Editing a minibinder against a Tessaracoccus DUF4440 protein

The target was a DUF4440 domain-containing protein from Tessaracoccus, and the binder was a helical design of 65 residues. All complexes were modelled, so structures and binding outcomes alike are predictions rather than measurements.

Target sequence: MDKASGQDVVRLEKELLTSPTRANAARLELLFHPEFTEVGRSGRLWSRKQIIAGLLSEDEWPKVATEDWNVQELSHKVVMVTYQARQGLRVSRHVSIWIRGKAGLQLRYHHATIVPDVALSR

Starting design: GLSLREYIYKYFDEEIMTEFAKFLGLKDAEEGRAAVDRMSDDELRDTFKAFKAEYDAKKNKDDRF

Co-folded model of the target and the binder:
Amino acid sequence: MDKASGQDVVRLEKELLTSPTRANAARLELLFHPEFTEVGRSGRLWSRKQIIAGLLSEDEWPKVATEDWNVQELSHKVVMVTYQARQGLRVSRHVSIWIRGKAGLQLRYHHATIVPDVALSR
Amino acid sequence: GLSLREYIYKYFDEEIMTEFAKFLGLKDAEEGRAAVDRMSDDELRDTFKAFKAEYDAKKNKDDRF
């Protein structure tokens, strides 16, 4: 795996988790692949249009703590990244698929799954 | 893994503990912490489940990326 490519994907994913980028329409249009879709934490399917509109309409975005990053080059042009995120008491695991095209890396797919409260499993 | 008490003390900042206290009908985070200390393990588990369900419902709008 190309280490520079993996570092770029992690950096771009982290950038999307920051308020400046989430409020920047031009940057979002660049980073999101035209056919982007997402499955949210609840299992709801979101379109690219819905995601960008939602990000641009945010009032406040809490800091996200991330850990357990893993990057896998699935092919020459397809990179998968997975990680765990925490915002307050909500913990979720995420997978993103990034596609390398002529204009650079674009986010093609994102999937979030709520991590159950481990302390309650007993 | 962490016990529920350990989890609460690790991950409840002042804001979340204040919300938890108010959920219990108490006035502030100090009273919330005292309540966590007084509850049995079973009481705390049931209380946390109810609190977390409400907490999660308030955050439903944060479903997406």

The binder's helices lay against target Arg86 to Arg90 and Asp117 to Leu120. Its tail reached a second site, where binder Asp63 gripped the target's Gly40 to Ser42 stretch and binder Phe65 entered a largely hydrophobic pocket. Each round edited the parent sequence, meaning the best design up to that point.

Round 1 changed Tyr55 to Asn, Asp63 to Asn and Phe65 to Tyr. Tyr55 had touched target Leu89 and Arg90, Asp63 had hydrogen-bonded to target Arg41, Ser42 and Trp46, and Phe65 had sat among target Leu16, Leu17, Phe32, Leu107 and His110. The combination was predicted to be very unfavorable for binding and was dropped. The variant could not be placed reliably, and no single edit could be blamed.

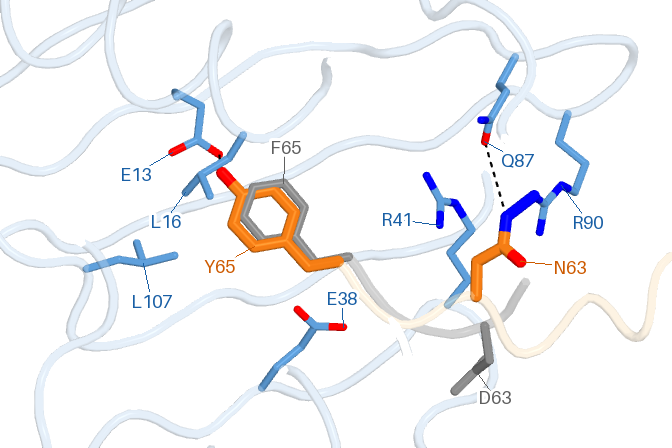
Phe65 to Tyr and Asp63 to Asn, with old side chains gray, new ones orange, and target residues including Glu13, Leu16 and Arg41 blue. These views use one predicted model apiece and draw its polar contacts as dashes; some don't hold up in repeat predictions, and the text doesn't count them.

Round 2 changed Lys52 to Glu, Asn60 to Ala and Phe65 to Met. Lys52 had formed a salt bridge with target Asp117, Asn60 had grazed target Arg90, and Phe65 had filled the pocket. The predicted consequence was far weaker binding, so the parent sequence stayed. No dependable arrangement emerged, although placing an acid opposite target Asp117 was a plausible source of repulsion.

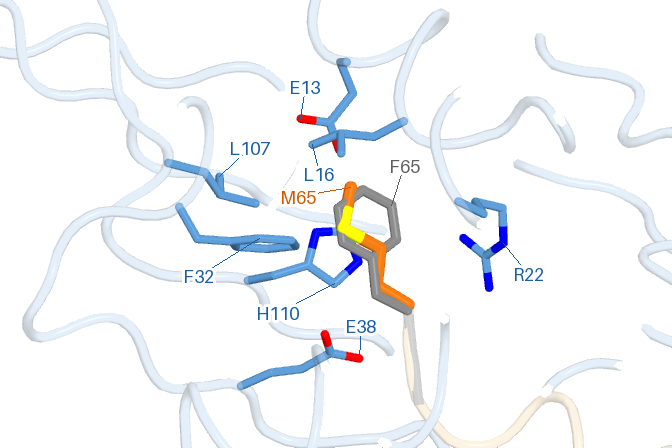
Phe65 to Met among target Leu16, Phe32, Leu107 and His110.

Round 3 changed Tyr7 to Gln and Phe12 to Trp. Tyr7 had hydrogen-bonded to target Arg86 and touched Ala119, while Phe12 had rested on target Leu89. With these introduced, the computed verdict was severe impairment, and neither was kept. The binding mode became uncertain. Removing one ring and enlarging another may have spoiled the fit against the target's loops.

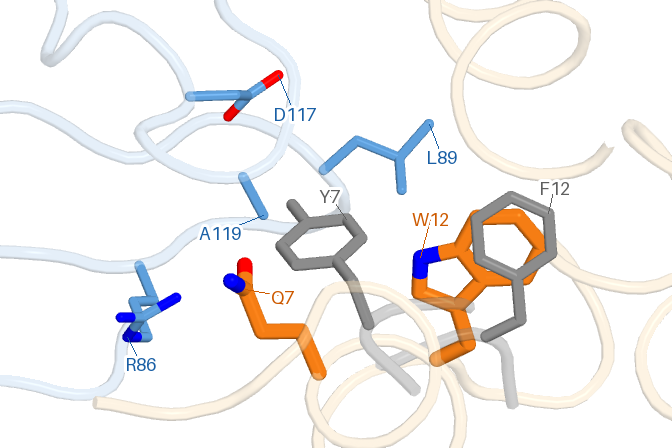
Tyr7 to Gln and Phe12 to Trp near target Arg86, Leu89 and Ala119.

Round 4 changed Asp62 to Glu, Asp63 to Pro and Phe65 to Arg. Both aspartates had hydrogen-bonded to target Arg41, leading Phe65 into its pocket. The variant was a worse predicted binder than the parent sequence and was set aside. Glu62 and Pro63 made no lasting contact, while Arg65 paired with target Glu13 and Glu38 but approached the like-charged Arg22. Proline lacks both a backbone NH and a carboxylate, and the new salt bridges apparently could not repay the lost bonds and packing.

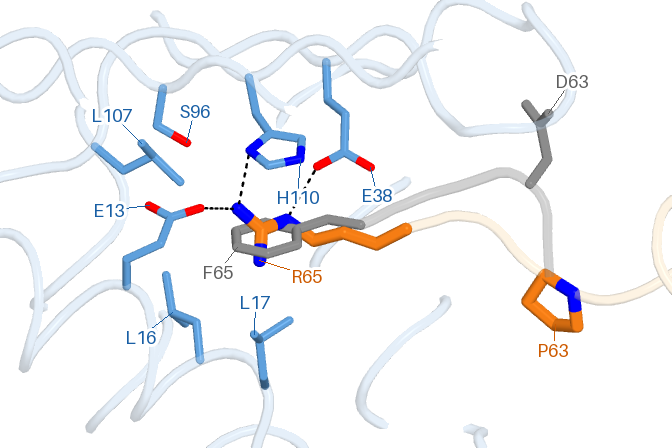
Phe65 to Arg and Asp63 to Pro, with target Glu13, Glu38 and His110.

Round 5 changed Ile16 to Ala and Phe65 to Lys. Ile16 had lain against target Gly88 and Leu89, and Phe65 against the pocket's leucines. The pair was modelled as very unfavorable for binding and was discarded. No trustworthy complex resulted, but giving up hydrophobic surface at both sites was a likely cost.

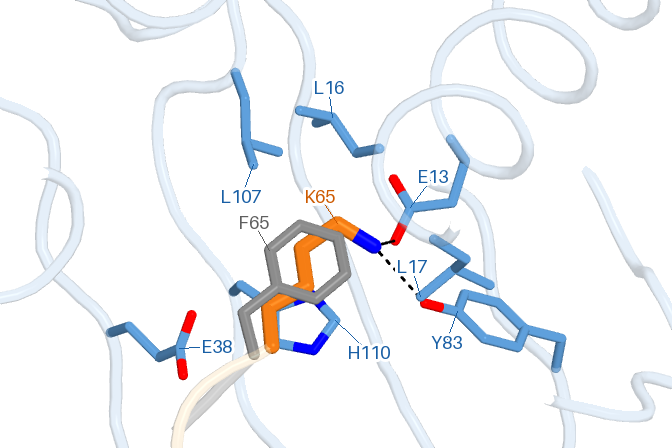
Phe65 to Lys among target Glu13, Leu16, Leu17 and Glu38.

Round 6 changed Arg45 to Trp and Arg64 to Thr. Arg45 had brushed target Leu120 and Arg122, and Arg64 had lain across target Trp46, Ile51 and Gly54. Predicted binding held about level, and the parent sequence was retained. Trp45 covered target Leu120 to Arg122, though binder Lys49 lost Leu120. Thr64 still reached target Trp46 and Ile51, suggesting that this patch did not require a positive charge.

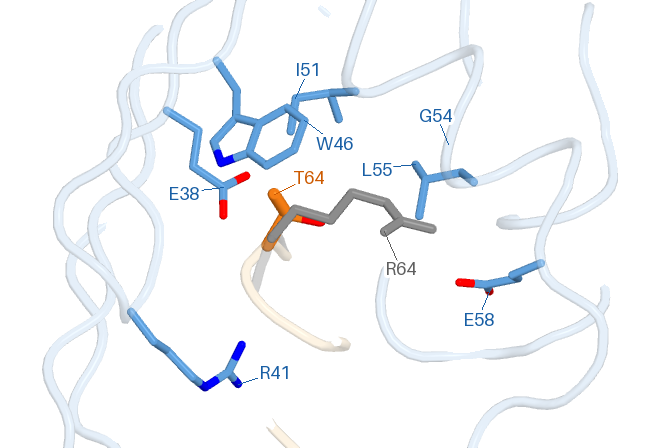
Arg64 to Thr beside target Glu38, Arg41, Trp46 and Ile51.

Round 7 changed Lys49 to Arg and Lys52 to Glu. Lys49 had touched target Leu120, and Lys52 had met target Leu89 and Asp117. The computed verdict was impairment, and both edits were dropped. The new contacts were uncertain. Charge reversal opposite target Asp117 seemed a likelier cause than the conservative edit at 49, though the two were not separated.

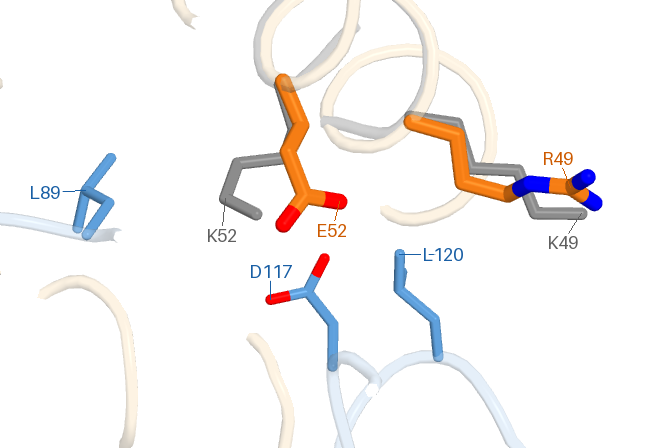
Lys52 to Glu and Lys49 to Arg laid onto the earlier design's pose, with target Leu89, Asp117 and Leu120.

Round 8 changed Ser3 to Tyr, Lys49 to Leu and Asp56 to Glu. Ser3 and Asp56 had only skimmed target Ala119 and Arg90, respectively, while Lys49 had leaned on target Leu120. The variant was a far worse predicted binder than the parent sequence and was not kept. It had no well-defined placement, and the modest original contacts did not explain so large a loss.

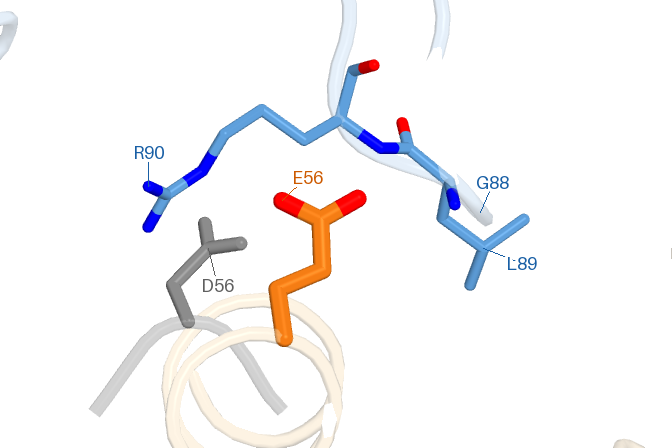
Asp56 to Glu near target Gly88, Leu89 and Arg90.

Round 9 changed Leu2 to Glu and Phe65 to Tyr. Leu2 had grazed target Ala119, and Phe65 had occupied the pocket. The edits were predicted to be roughly neutral for binding and were not carried forward. Glu2 found no steady partner, while Tyr65 stayed in the pocket and hydrogen-bonded to target Glu13. Tyrosine thus appeared tolerable, which pointed to the edits at 55 or 63 for the loss in round 1.

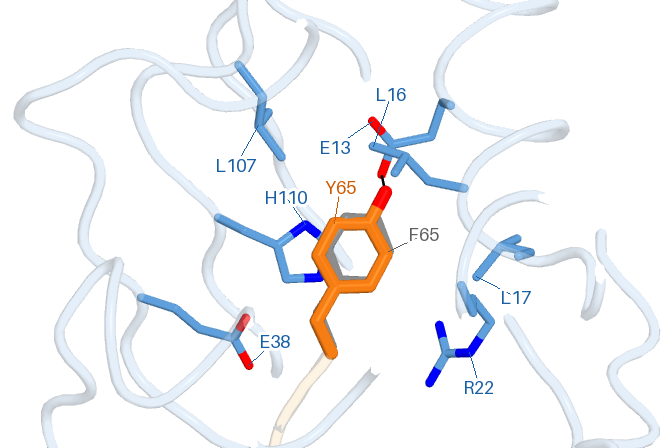
Phe65 to Tyr among target Glu13, Leu16, Leu107 and His110.

Round 10 changed Arg45 to Tyr, Lys58 to Arg and Arg64 to Ile. Arg45 had just reached target Leu120 and Arg122, Lys58 had no regular partner, and Arg64 had covered the target's Trp46 patch. Predicted binding improved, and this became the parent sequence. Tyr45 met both target residues and bonded to the Leu120 backbone, while binder Asp42 gained a salt bridge with target Arg122. Ile64 added target Leu55, and Arg58 stayed free. Better hydrophobic packing and less positive charge near Arg122 may both have helped.

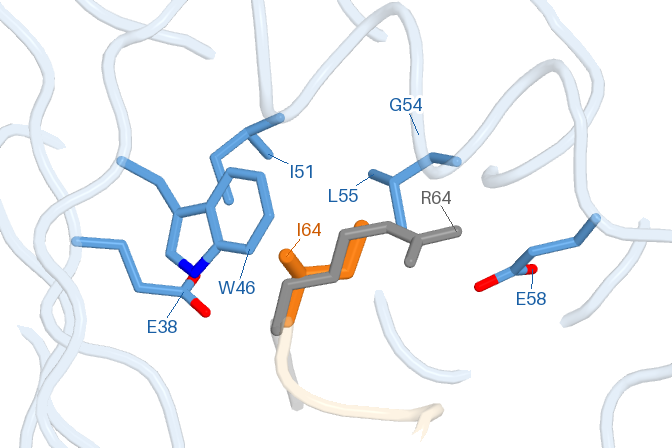
Arg64 to Ile beside target Trp46, Ile51, Gly54 and Leu55.

Round 11 changed Asp42 to Tyr, Lys52 to Phe and Tyr55 to Val. Asp42 and Lys52 had paired with target Arg122 and Asp117, respectively, and Tyr55 had bonded to the target's Leu89 backbone. The computed verdict was severe impairment, so the parent sequence stood. The complex was poorly defined, probably in part because the new side chains could supply none of those polar links.

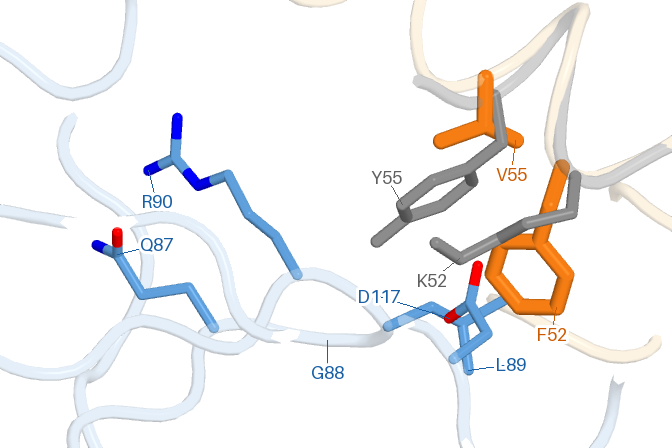
Tyr55 to Val and Lys52 to Phe laid onto the earlier design's pose, with target Leu89, Arg90 and Asp117.

Round 12 changed Tyr45 to Phe and Asp56 to Gln. Tyr45 had bonded to the target's Leu120 backbone, and Asp56 had sat near the like-charged target Asp117. The variant was predicted to bind far worse than the parent sequence and was dropped. Its placement was unreliable. Phenylalanine lacks the bonding hydroxyl, but glutamine should have eased a repulsion, so the contacts left the size of the loss unexplained.

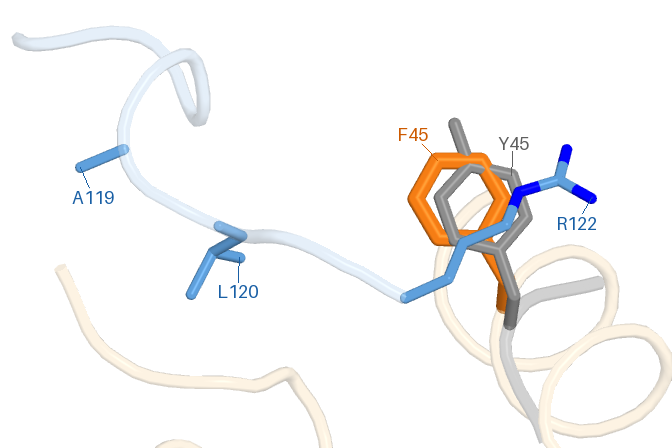
Tyr45 to Phe near target Ala119, Leu120 and Arg122.

Round 13 changed Leu4 to Pro, Ile16 to Val and Phe65 to Leu. Leu4 had brushed target Ala119, Ile16 had touched target Gly88 and Leu89, and Phe65 had filled the pocket. The set was modelled as about neutral for binding and was not adopted. Pro4 grazed target Ser121, Val16 kept the same partners, and Leu65 met target Leu16, Phe32 and His110, so smaller hydrophobic residues seemed acceptable. Binder Tyr45 lost its hydrogen bond, while binder Leu2 gained backbone bonds to target Ala119 and Ser121.

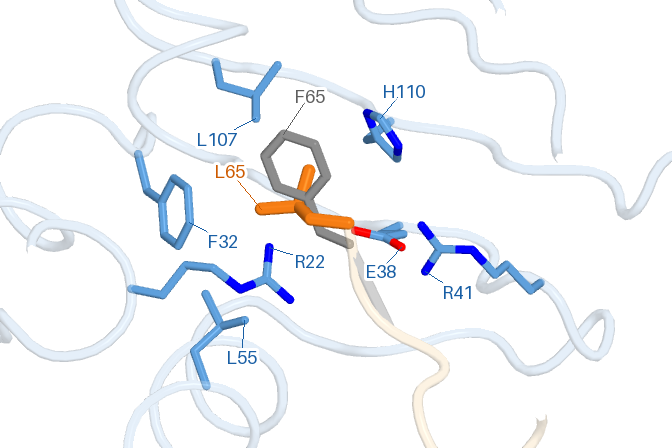
Phe65 to Leu with target Phe32, Glu38, Arg41 and His110.

Round 14 changed Lys59 to Met and Asp62 to Lys. Lys59 had contacted target Arg90, and the Asp62 backbone had bonded to target Arg41. The predicted consequence was stronger binding, and both edits entered the parent sequence. Met59 preserved the Arg90 contacts. Lys62 lay along target Trp61 and Pro62 and bonded to the Glu60 backbone and, through its own backbone, to target Arg90. A long, positive side chain plausibly suited this acidic loop, though Met59 may have contributed.

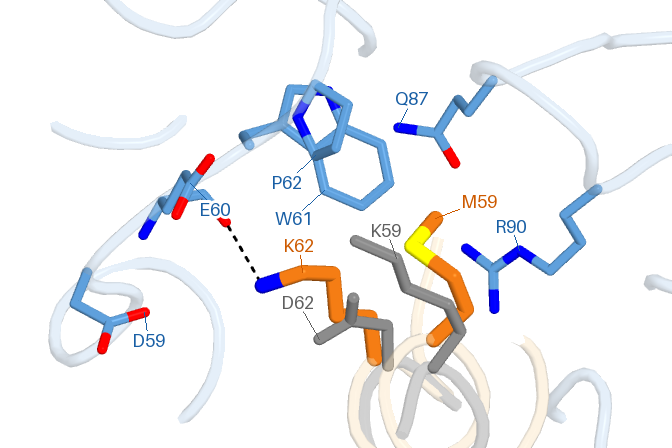
Asp62 to Lys and Lys59 to Met near target Glu60, Trp61, Pro62 and Arg90.

Round 15 changed Lys49 to Met, Lys52 to Leu and Ile64 to Leu. Lys49 had touched target Leu120, Lys52 had paired with target Asp117, and Ile64 had covered the target's Trp46 patch. The computed verdict was a large impairment, and the edits were discarded. No reliable arrangement was found. Loss of the positive charge at 52 was again a suspect, although the altered shape at 64 could also have mattered.

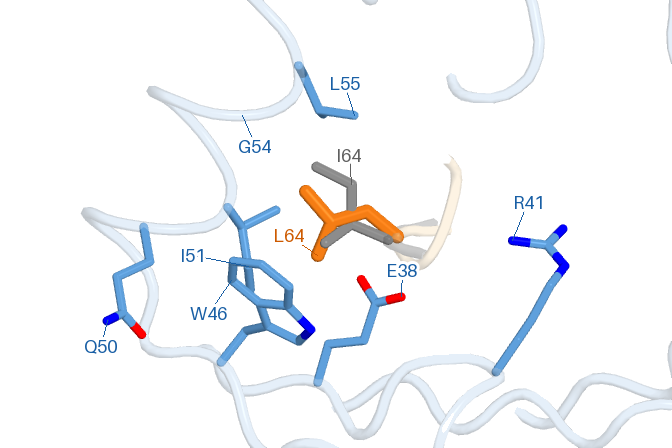
Ile64 to Leu beside target Trp46, Ile51, Gly54 and Leu55.

Round 16 changed Ile16 to Arg and Lys62 to Leu. Ile16 had rested on target Gly88 and Leu89, and Lys62 on target Glu60 to Pro62. The variant was a far worse predicted binder than the parent sequence and was set aside. Both new residues kept the packing, but Leu62 lost the bond to target Glu60. That loss, or the charge of Arg16 against hydrophobic target Leu89, may have been responsible.

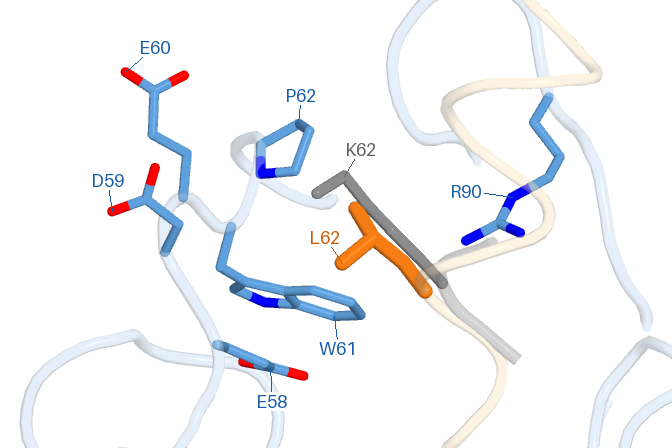
Lys62 to Leu near target Glu60, Trp61, Pro62 and Arg90.

Round 17 changed Leu2 to Met and Lys52 to Arg. Leu2 had made no lasting contact, and Lys52 had touched target Leu89 while pairing with Asp117. The edits were predicted to be favorable for binding and were kept. Arg52 retained those contacts and added a bond to the target's Leu89 backbone. Met2 touched target Leu120 and formed backbone bonds with Ala119 and Ser121, while binder Leu4 also bonded to Ser121. Arginine's extra hydrogen-bond donors and the closer backbone pairing could each have helped.

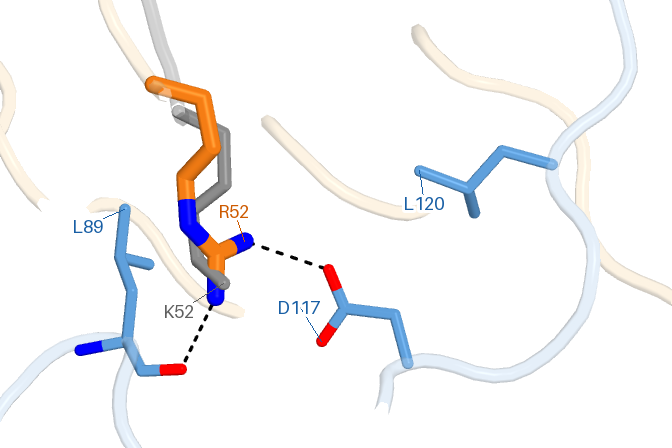
Lys52 to Arg with target Leu89, Asp117 and Leu120.

The round 17 design was the best overall and was predicted to bind far better than the start, with a confidently modelled interface. It carried Leu2 to Met, Arg45 to Tyr, Lys52 to Arg, Lys58 to Arg, Lys59 to Met, Asp62 to Lys and Arg64 to Ile.

Final design: GMSLREYIYKYFDEEIMTEFAKFLGLKDAEEGRAAVDRMSDDELYDTFKAFRAEYDARMNKKDIF

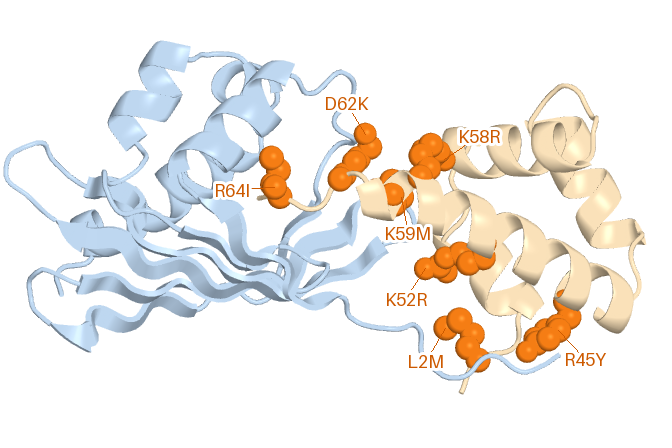
The whole final complex, with the target pale blue, the binder pale orange and side chains that differ from the start as orange spheres.

Because edits always came in groups, preferences at single positions remain inferences. In the binder's tail, the predictions favored Lys62 along the target's acidic loop, Asp63 bonded to target Arg41, Ser42 and Trp46, and Ile64 on the neighboring hydrophobic patch. The pocket suited Phe65, with Tyr or Leu apparently tolerated.

In the binder's body, the predictions favored a positive residue at 52 facing target Asp117, with Arg in the best design. Aromatic or aliphatic side chains at 7, 12, 16 and 55 surrounded target Leu89. Met2, Asp42 and Tyr45 held the target's C-terminal stretch through backbone pairing, a salt bridge and packing, respectively. The predictions disfavored combinations that removed the positive charge at 52, replaced Asp63, stripped the rings from Tyr7 or Tyr55, or put a charge at 16 or 65.